The target is the FDX-ACB domain of the phenylalanine--tRNA ligase beta subunit from Nitrosococcus oceani.

Target sequence: SKFPAIRRDIAFLVNANIPVQVVFDCLKGCESDILKEFQLFDVYTGKGIDPDKKSLALKLILQHPSYTLTDDRVNIFIERVMALLVTELGAIIR

Starting nanobody, numbered sequentially along its chain: DVQLVESGGGLVQPGGSLRLSCAASESIVSSQLMAWYRQGPGEQRELVAVILSRGTTNYADSVKGRFTISRDNAKNMVYLLMSNLRPEDTAVYYCNRNQNAPWGQGTQVTVSS

A model of the two together, with the target as the first chain:
């Protein structure tokens, strides 16, 4: 696409026993014409995190083939991803 | 700290409807993720519905098509409209901010013939 890509990061807590593949499977079910890729780039356990939880950081690359995405369109999509993480995985959005 | 007070529960027959209300002590409903949870007898608390600051909603599979979460920012209220209620919907219902905030007392919903 000749239109700019936009990066957004989401940080969230899930139970430590949730495998990363389950998170990826959840996101693969989030079909959209603007989600080009996603990548888990940080996993944190330690001080400040409950022992039964882990913190995940997810990078999303958003782009549309026919127009430049506005922040509003991006923010609405990010809310959709967050809603899915909360309802499917019990995520706590950071 | 923010207090959340649930109300609107009661005894209803299967197939009936109820609307639950959640009153917030501060103007946070428009800027926060708000959620309804429920806890049945002997069960763990489970998420039922979520509404995010821009109005995006999602639901647990067990209630999709029957429950609707909404909010009224001017009144600092979050609602859960429950339709076509079933006995398995019997629980104490709680609202919360998906931030590990303290839980309120909840409101009891009992679906029984």

All structures and binding outcomes here are computed, not measured.

Q: After the binder replacements S53D and N98L, does predicted binding go down?

A: Yes, sharply, and no reliable pose emerges. S53 in CDR2 hydrogen-bonds to target E79, which aspartate may repel. N98 in CDR3 bonds to the target backbone at A91 and I93, which a leucine side chain cannot do. The starting nanobody remains the working design.

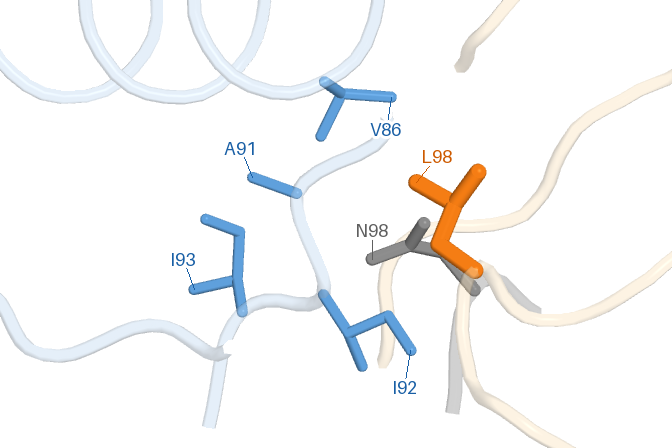
N98L near target A91 and I93, with the old side chain gray, the new one orange and target residues blue. Dashes in these pictures mark polar contacts in a single prediction; the discussion ignores those that don't recur across predictions.

Q: What is the predicted outcome of R54L with N98Q?

A: An improvement. In CDR2, L54 gives up arginine's salt bridge to target D72 but adds contact with I76, still meeting N75 and E79. Q98 bonds to the target's I93 backbone and reaches I92. Added contact with these isoleucines may outweigh the lost polar bonds. Both replacements enter the working design.

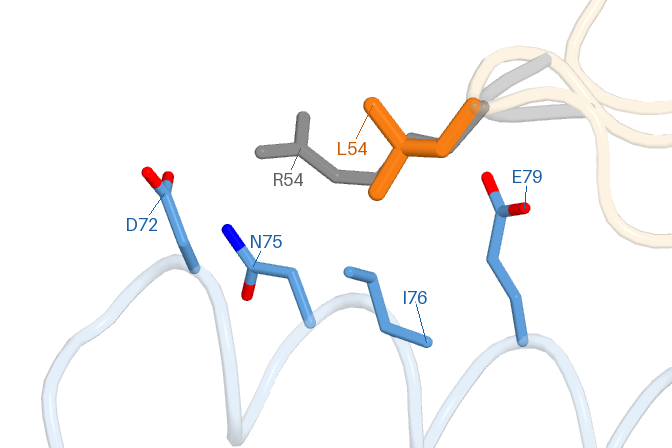
R54L beside target D72, N75, I76 and E79.

Q: If Q32L, L52I and L54D were the only differences from the working design, would predicted binding remain the same?

A: No, it would fall steeply, with no dependable pose. Q32 in CDR1 only grazes target M82, but L52 in CDR2 rests against E79, M82 and A83. Isoleucine may fit differently there, while D54 would bring negative charge toward target E79.

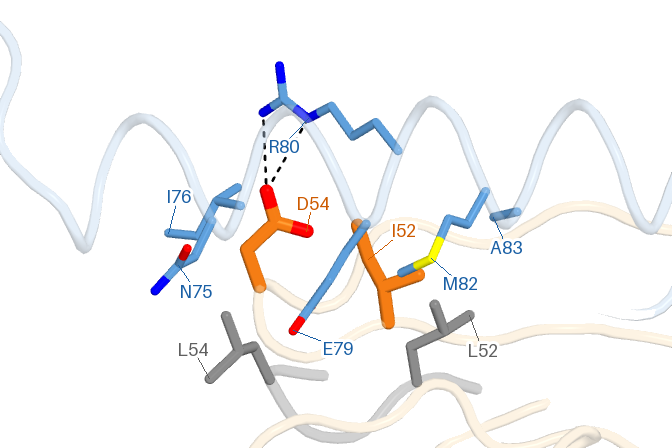
L52I and L54D near target I76, E79, M82 and A83.

Q: Would L54G, T56P and N58Y be expected to raise or lower binding?

A: Lower it, most likely. These CDR2 positions normally follow the target helix from N75 to T87. The binder now sits differently, with Y58 against target V22, P56 brushing D25 and G54 brushing E88. Glycine and proline may unsettle the loop.

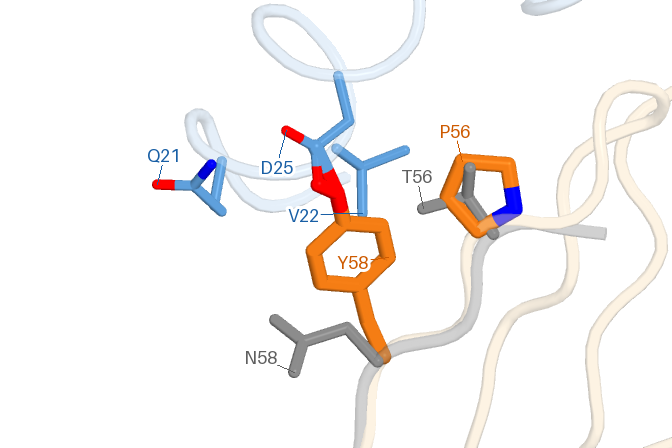
N58Y and T56P near target Q21, V22 and D25, with the old binder laid onto the new pose.

Q: Are Q32W and L54V likely to hurt the interaction?

A: Yes, the predicted loss is large, and the binder's placement is uncertain. Tryptophan may crowd target M82, and the shorter valine may not span N75, I76 and E79 as leucine does.

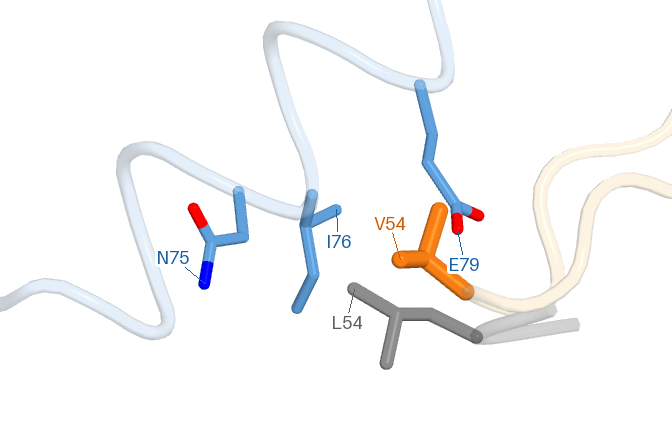
L54V laid onto the earlier pose, beside target N75, I76 and E79.

Q: Is the variant with L52T, L54F and Y59K a stronger binder?

A: No, it is predicted to be far weaker, without a trustworthy pose. Threonine offers target M82 and A83 less nonpolar surface, a plausible cost. Phenylalanine adds bulk near target I76, while Y59 in CDR2 only skims T87 to begin with.

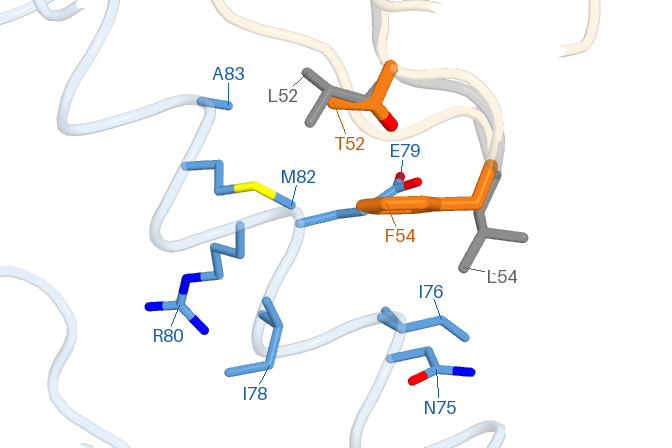
L54F and L52T laid onto the earlier pose, near target I76, E79, M82 and A83.

Q: After V29R and T56V, does predicted binding go down?

A: No, it goes up. V56 loses threonine's hydrogen bond to target E79, but still lies against E79 and R80 and now reaches I76. A methyl replacing a hydroxyl plausibly suits that spot. Position 29 in CDR1 has no lasting target contact before or after, so its share is unclear. Both replacements join the working design.

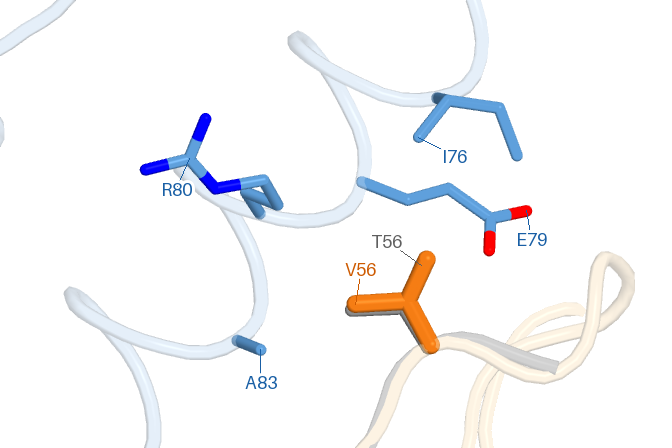
T56V beside target I76, E79 and R80.

Q: What is the predicted outcome of L52N with V56P?

A: A large reduction, with no convincing pose. Asparagine puts a polar amide where leucine covers target M82 and A83. Proline restricts the backbone where valine meets target I76, E79 and R80. Either could be responsible.

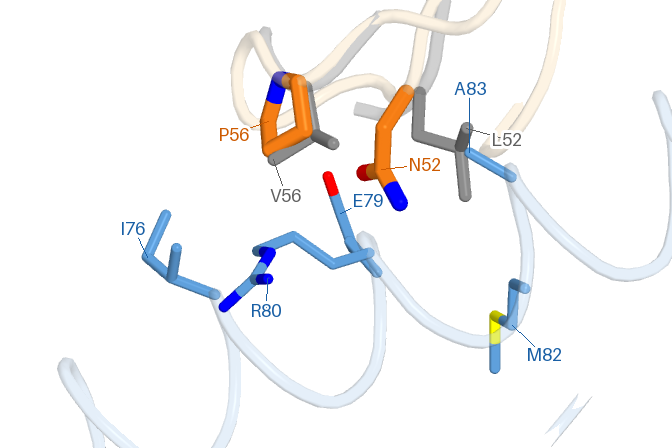
L52N and V56P laid onto the earlier pose, near target I76, E79, R80 and M82.

Q: With only L54T and N58L changed, would predicted binding remain the same?

A: No, it would drop greatly, leaving the pose unresolved. N58 touches target A83 and hydrogen-bonds to T87, a bond leucine's side chain cannot make. Threonine at 54 may also fall short of target I76.

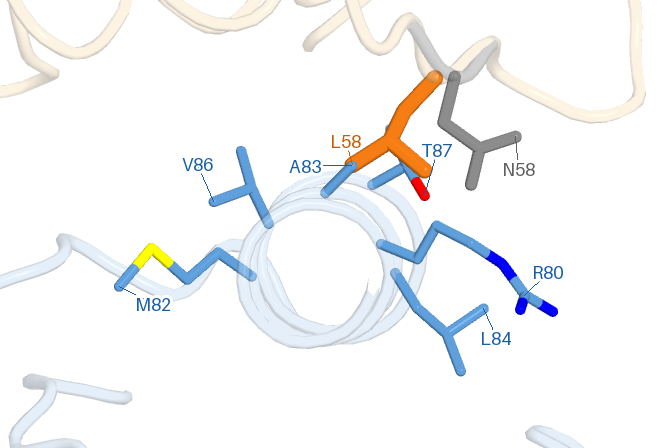
N58L laid onto the earlier pose, near target A83 and T87.

Q: Would G55R and V56A be expected to raise or lower binding?

A: Lower it, by a wide margin. A56 keeps target E79 but loses I76 and R80, suggesting that valine's reach matters. R55 in CDR2 merely grazes E79, as glycine does, and may cost the loop flexibility.

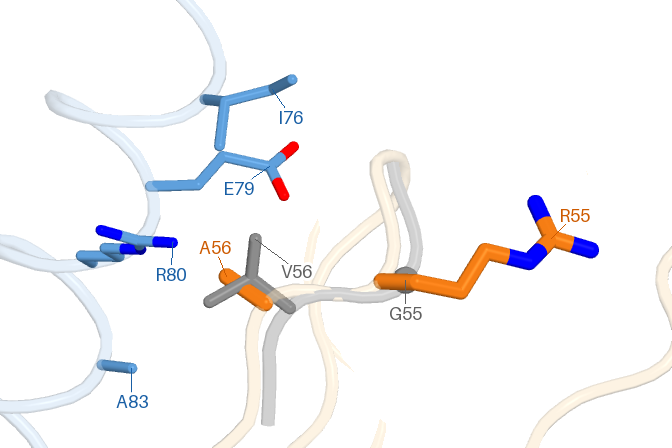
V56A and G55R near target I76, E79 and R80.

Q: Are N58Y and Q98L likely to hurt the interaction?

A: Yes, severely in the prediction, which settles on no firm pose. Both binder amides disappear: N58, which bonds to target T87, and Q98, which here bonds to the target backbone at A91 and I93. Those bonds may help position the binder.

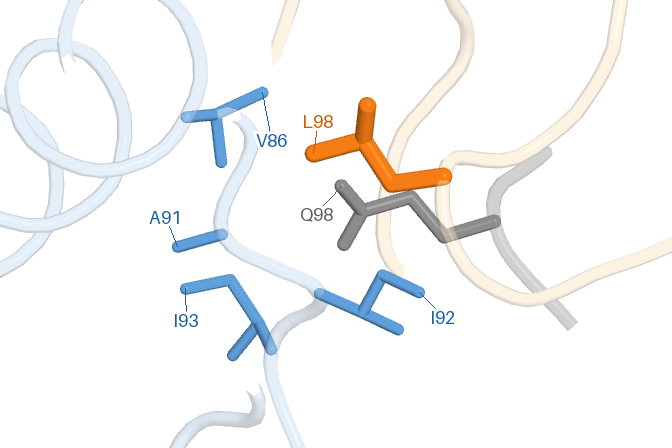
Q98L laid onto the earlier pose, near target A91, I92 and I93.

Q: Is the variant with S53D and L54W a stronger binder?

A: No, it is predicted to be weaker. Both positions keep their backbone hydrogen bonds to target E79. However, D53 loses serine's side-chain bond and places acid beside acid, while W54, despite its size, loses target I76.

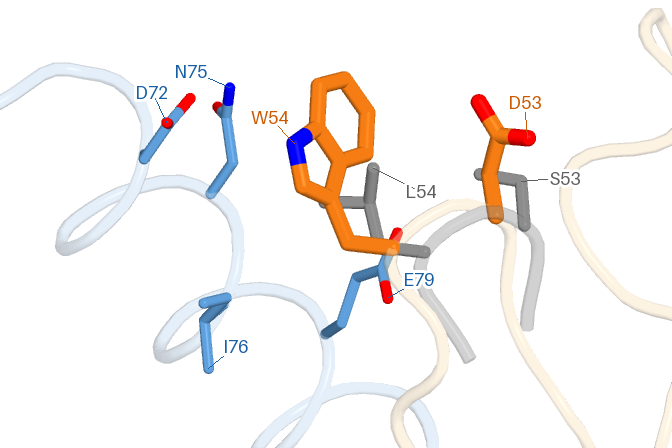
L54W and S53D beside target N75, I76 and E79.

Q: After L33G, L52Y and L54Y, does predicted binding go down?

A: Yes, heavily, and no credible pose appears. Glycine removes the CDR1 side chain that leans on target V86. The tyrosines bring bulk and hydroxyl groups to leucine sites along the target helix, where they may fit poorly.

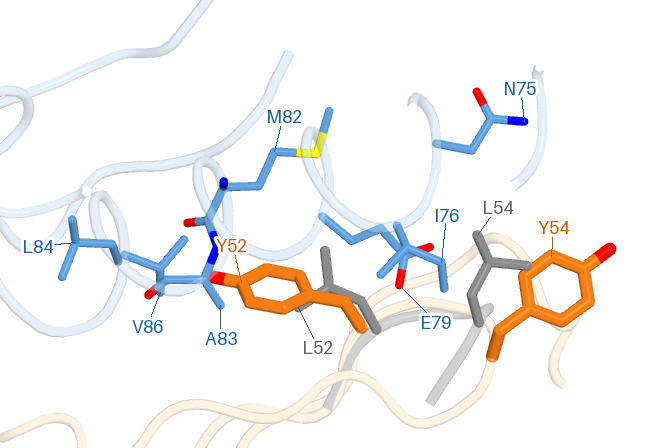
L52Y and L54Y laid onto the earlier pose, near target I76, E79, M82 and A83.

Q: What is the predicted outcome of Q32L, L52F and S53K?

A: An improvement. Q32, which in the working design now hydrogen-bonds to target E79, becomes a leucine nestled against M82 and I93. F52 covers target E79, M82 and A83, as leucine does. K53 loses serine's bonds and scarcely meets E79, while binder L33 and V50 lose target V86 and T87 respectively. Better nonpolar coverage around M82 may outweigh these losses. All three replacements enter the working design.

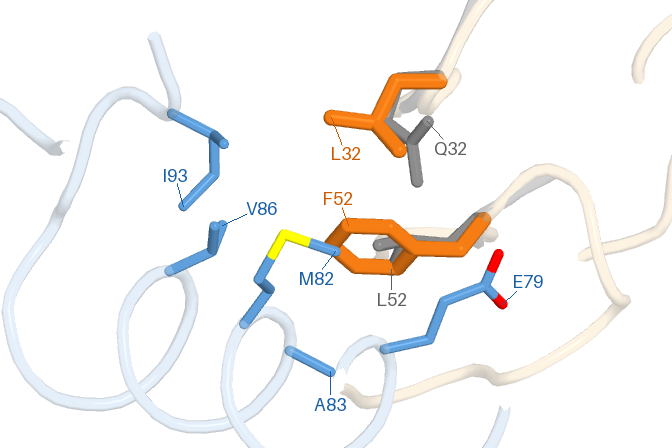
L52F and Q32L beside target E79, M82, A83 and I93.

Q: With only V50W, L54F and N58D changed, would predicted binding remain the same?

A: No, it would decrease greatly. W50 in CDR2 adds target T87 to its V86 contact, but framework L47 loses both, perhaps crowded out. F54 loses target I76, and D58 keeps the T87 bond but loses A83. New backbone bonds from K53 and V56 to target E79 apparently do not compensate, nor does separating binder D61 from the like-charged target E88.

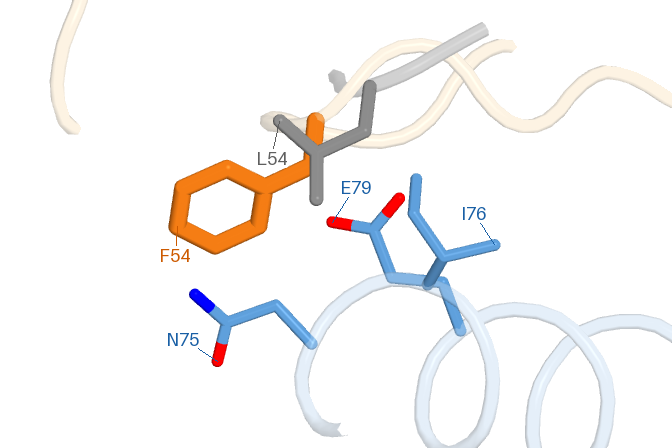
L54F beside target N75, I76 and E79.

Q: Would L32Q, L54S and Q98N be expected to raise or lower binding?

A: Lower it, most likely. Q32 keeps target M82 but loses I93. S54 gains a hydrogen bond to target E79 but leaves N75 and I76. The shorter N98 still bonds to target I93 but loses A91 and I92. Reduced nonpolar contact is a plausible common cause.

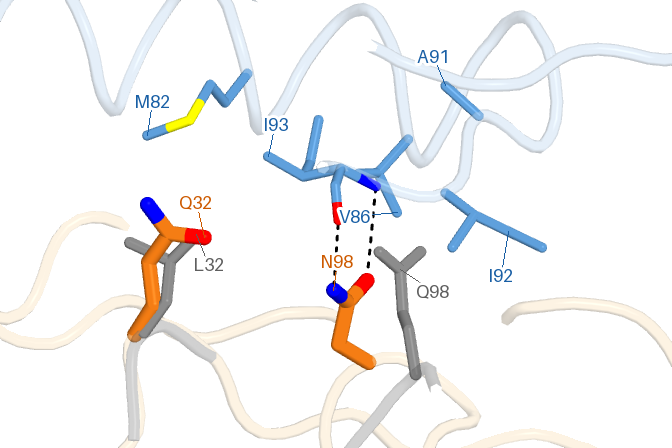
Q98N and L32Q near target M82, A91, I92 and I93.

The best design overall carries V29R, Q32L, L52F, S53K, R54L, T56V and N98Q. It is predicted to bind far better than the start, with a confidently modelled interface.

Final sequence: DVQLVESGGGLVQPGGSLRLSCAASESIRSSLLMAWYRQGPGEQRELVAVIFKLGVTNYADSVKGRFTISRDNAKNMVYLLMSNLRPEDTAVYYCNRQQNAPWGQGTQVTVSS

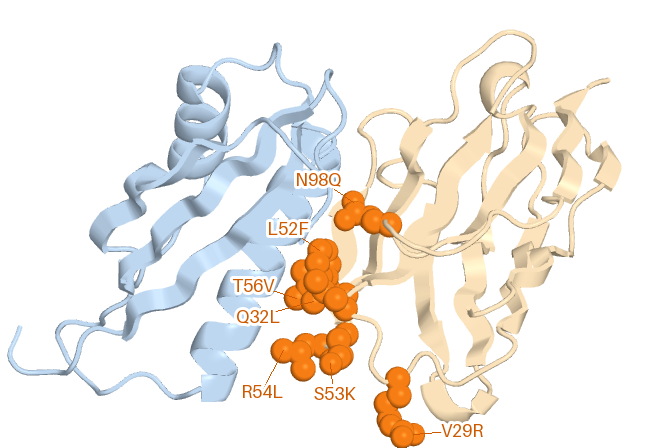
The whole final complex, with the target pale blue, the binder pale orange and side chains that differ from the start as orange spheres.

Because replacements always come in groups, preferences at single positions are inferences. The predictions favor nonpolar side chains along the target helix: L54 and V56 around I76 and E79, F52 over M82 and A83, L32 between M82 and I93, and L47 and V50 at V86. They also favor amides at N58, for target T87, and Q98, for the backbone of the target's A91 to I93 loop.

They disfavor variants with acids near target E79, proline or alanine at binder position 56, leucine at 98, or substitutes for N58. Shape seems to matter as well as hydrophobicity, since every variant that replaces L54, whether with something smaller or larger, is predicted to bind less well.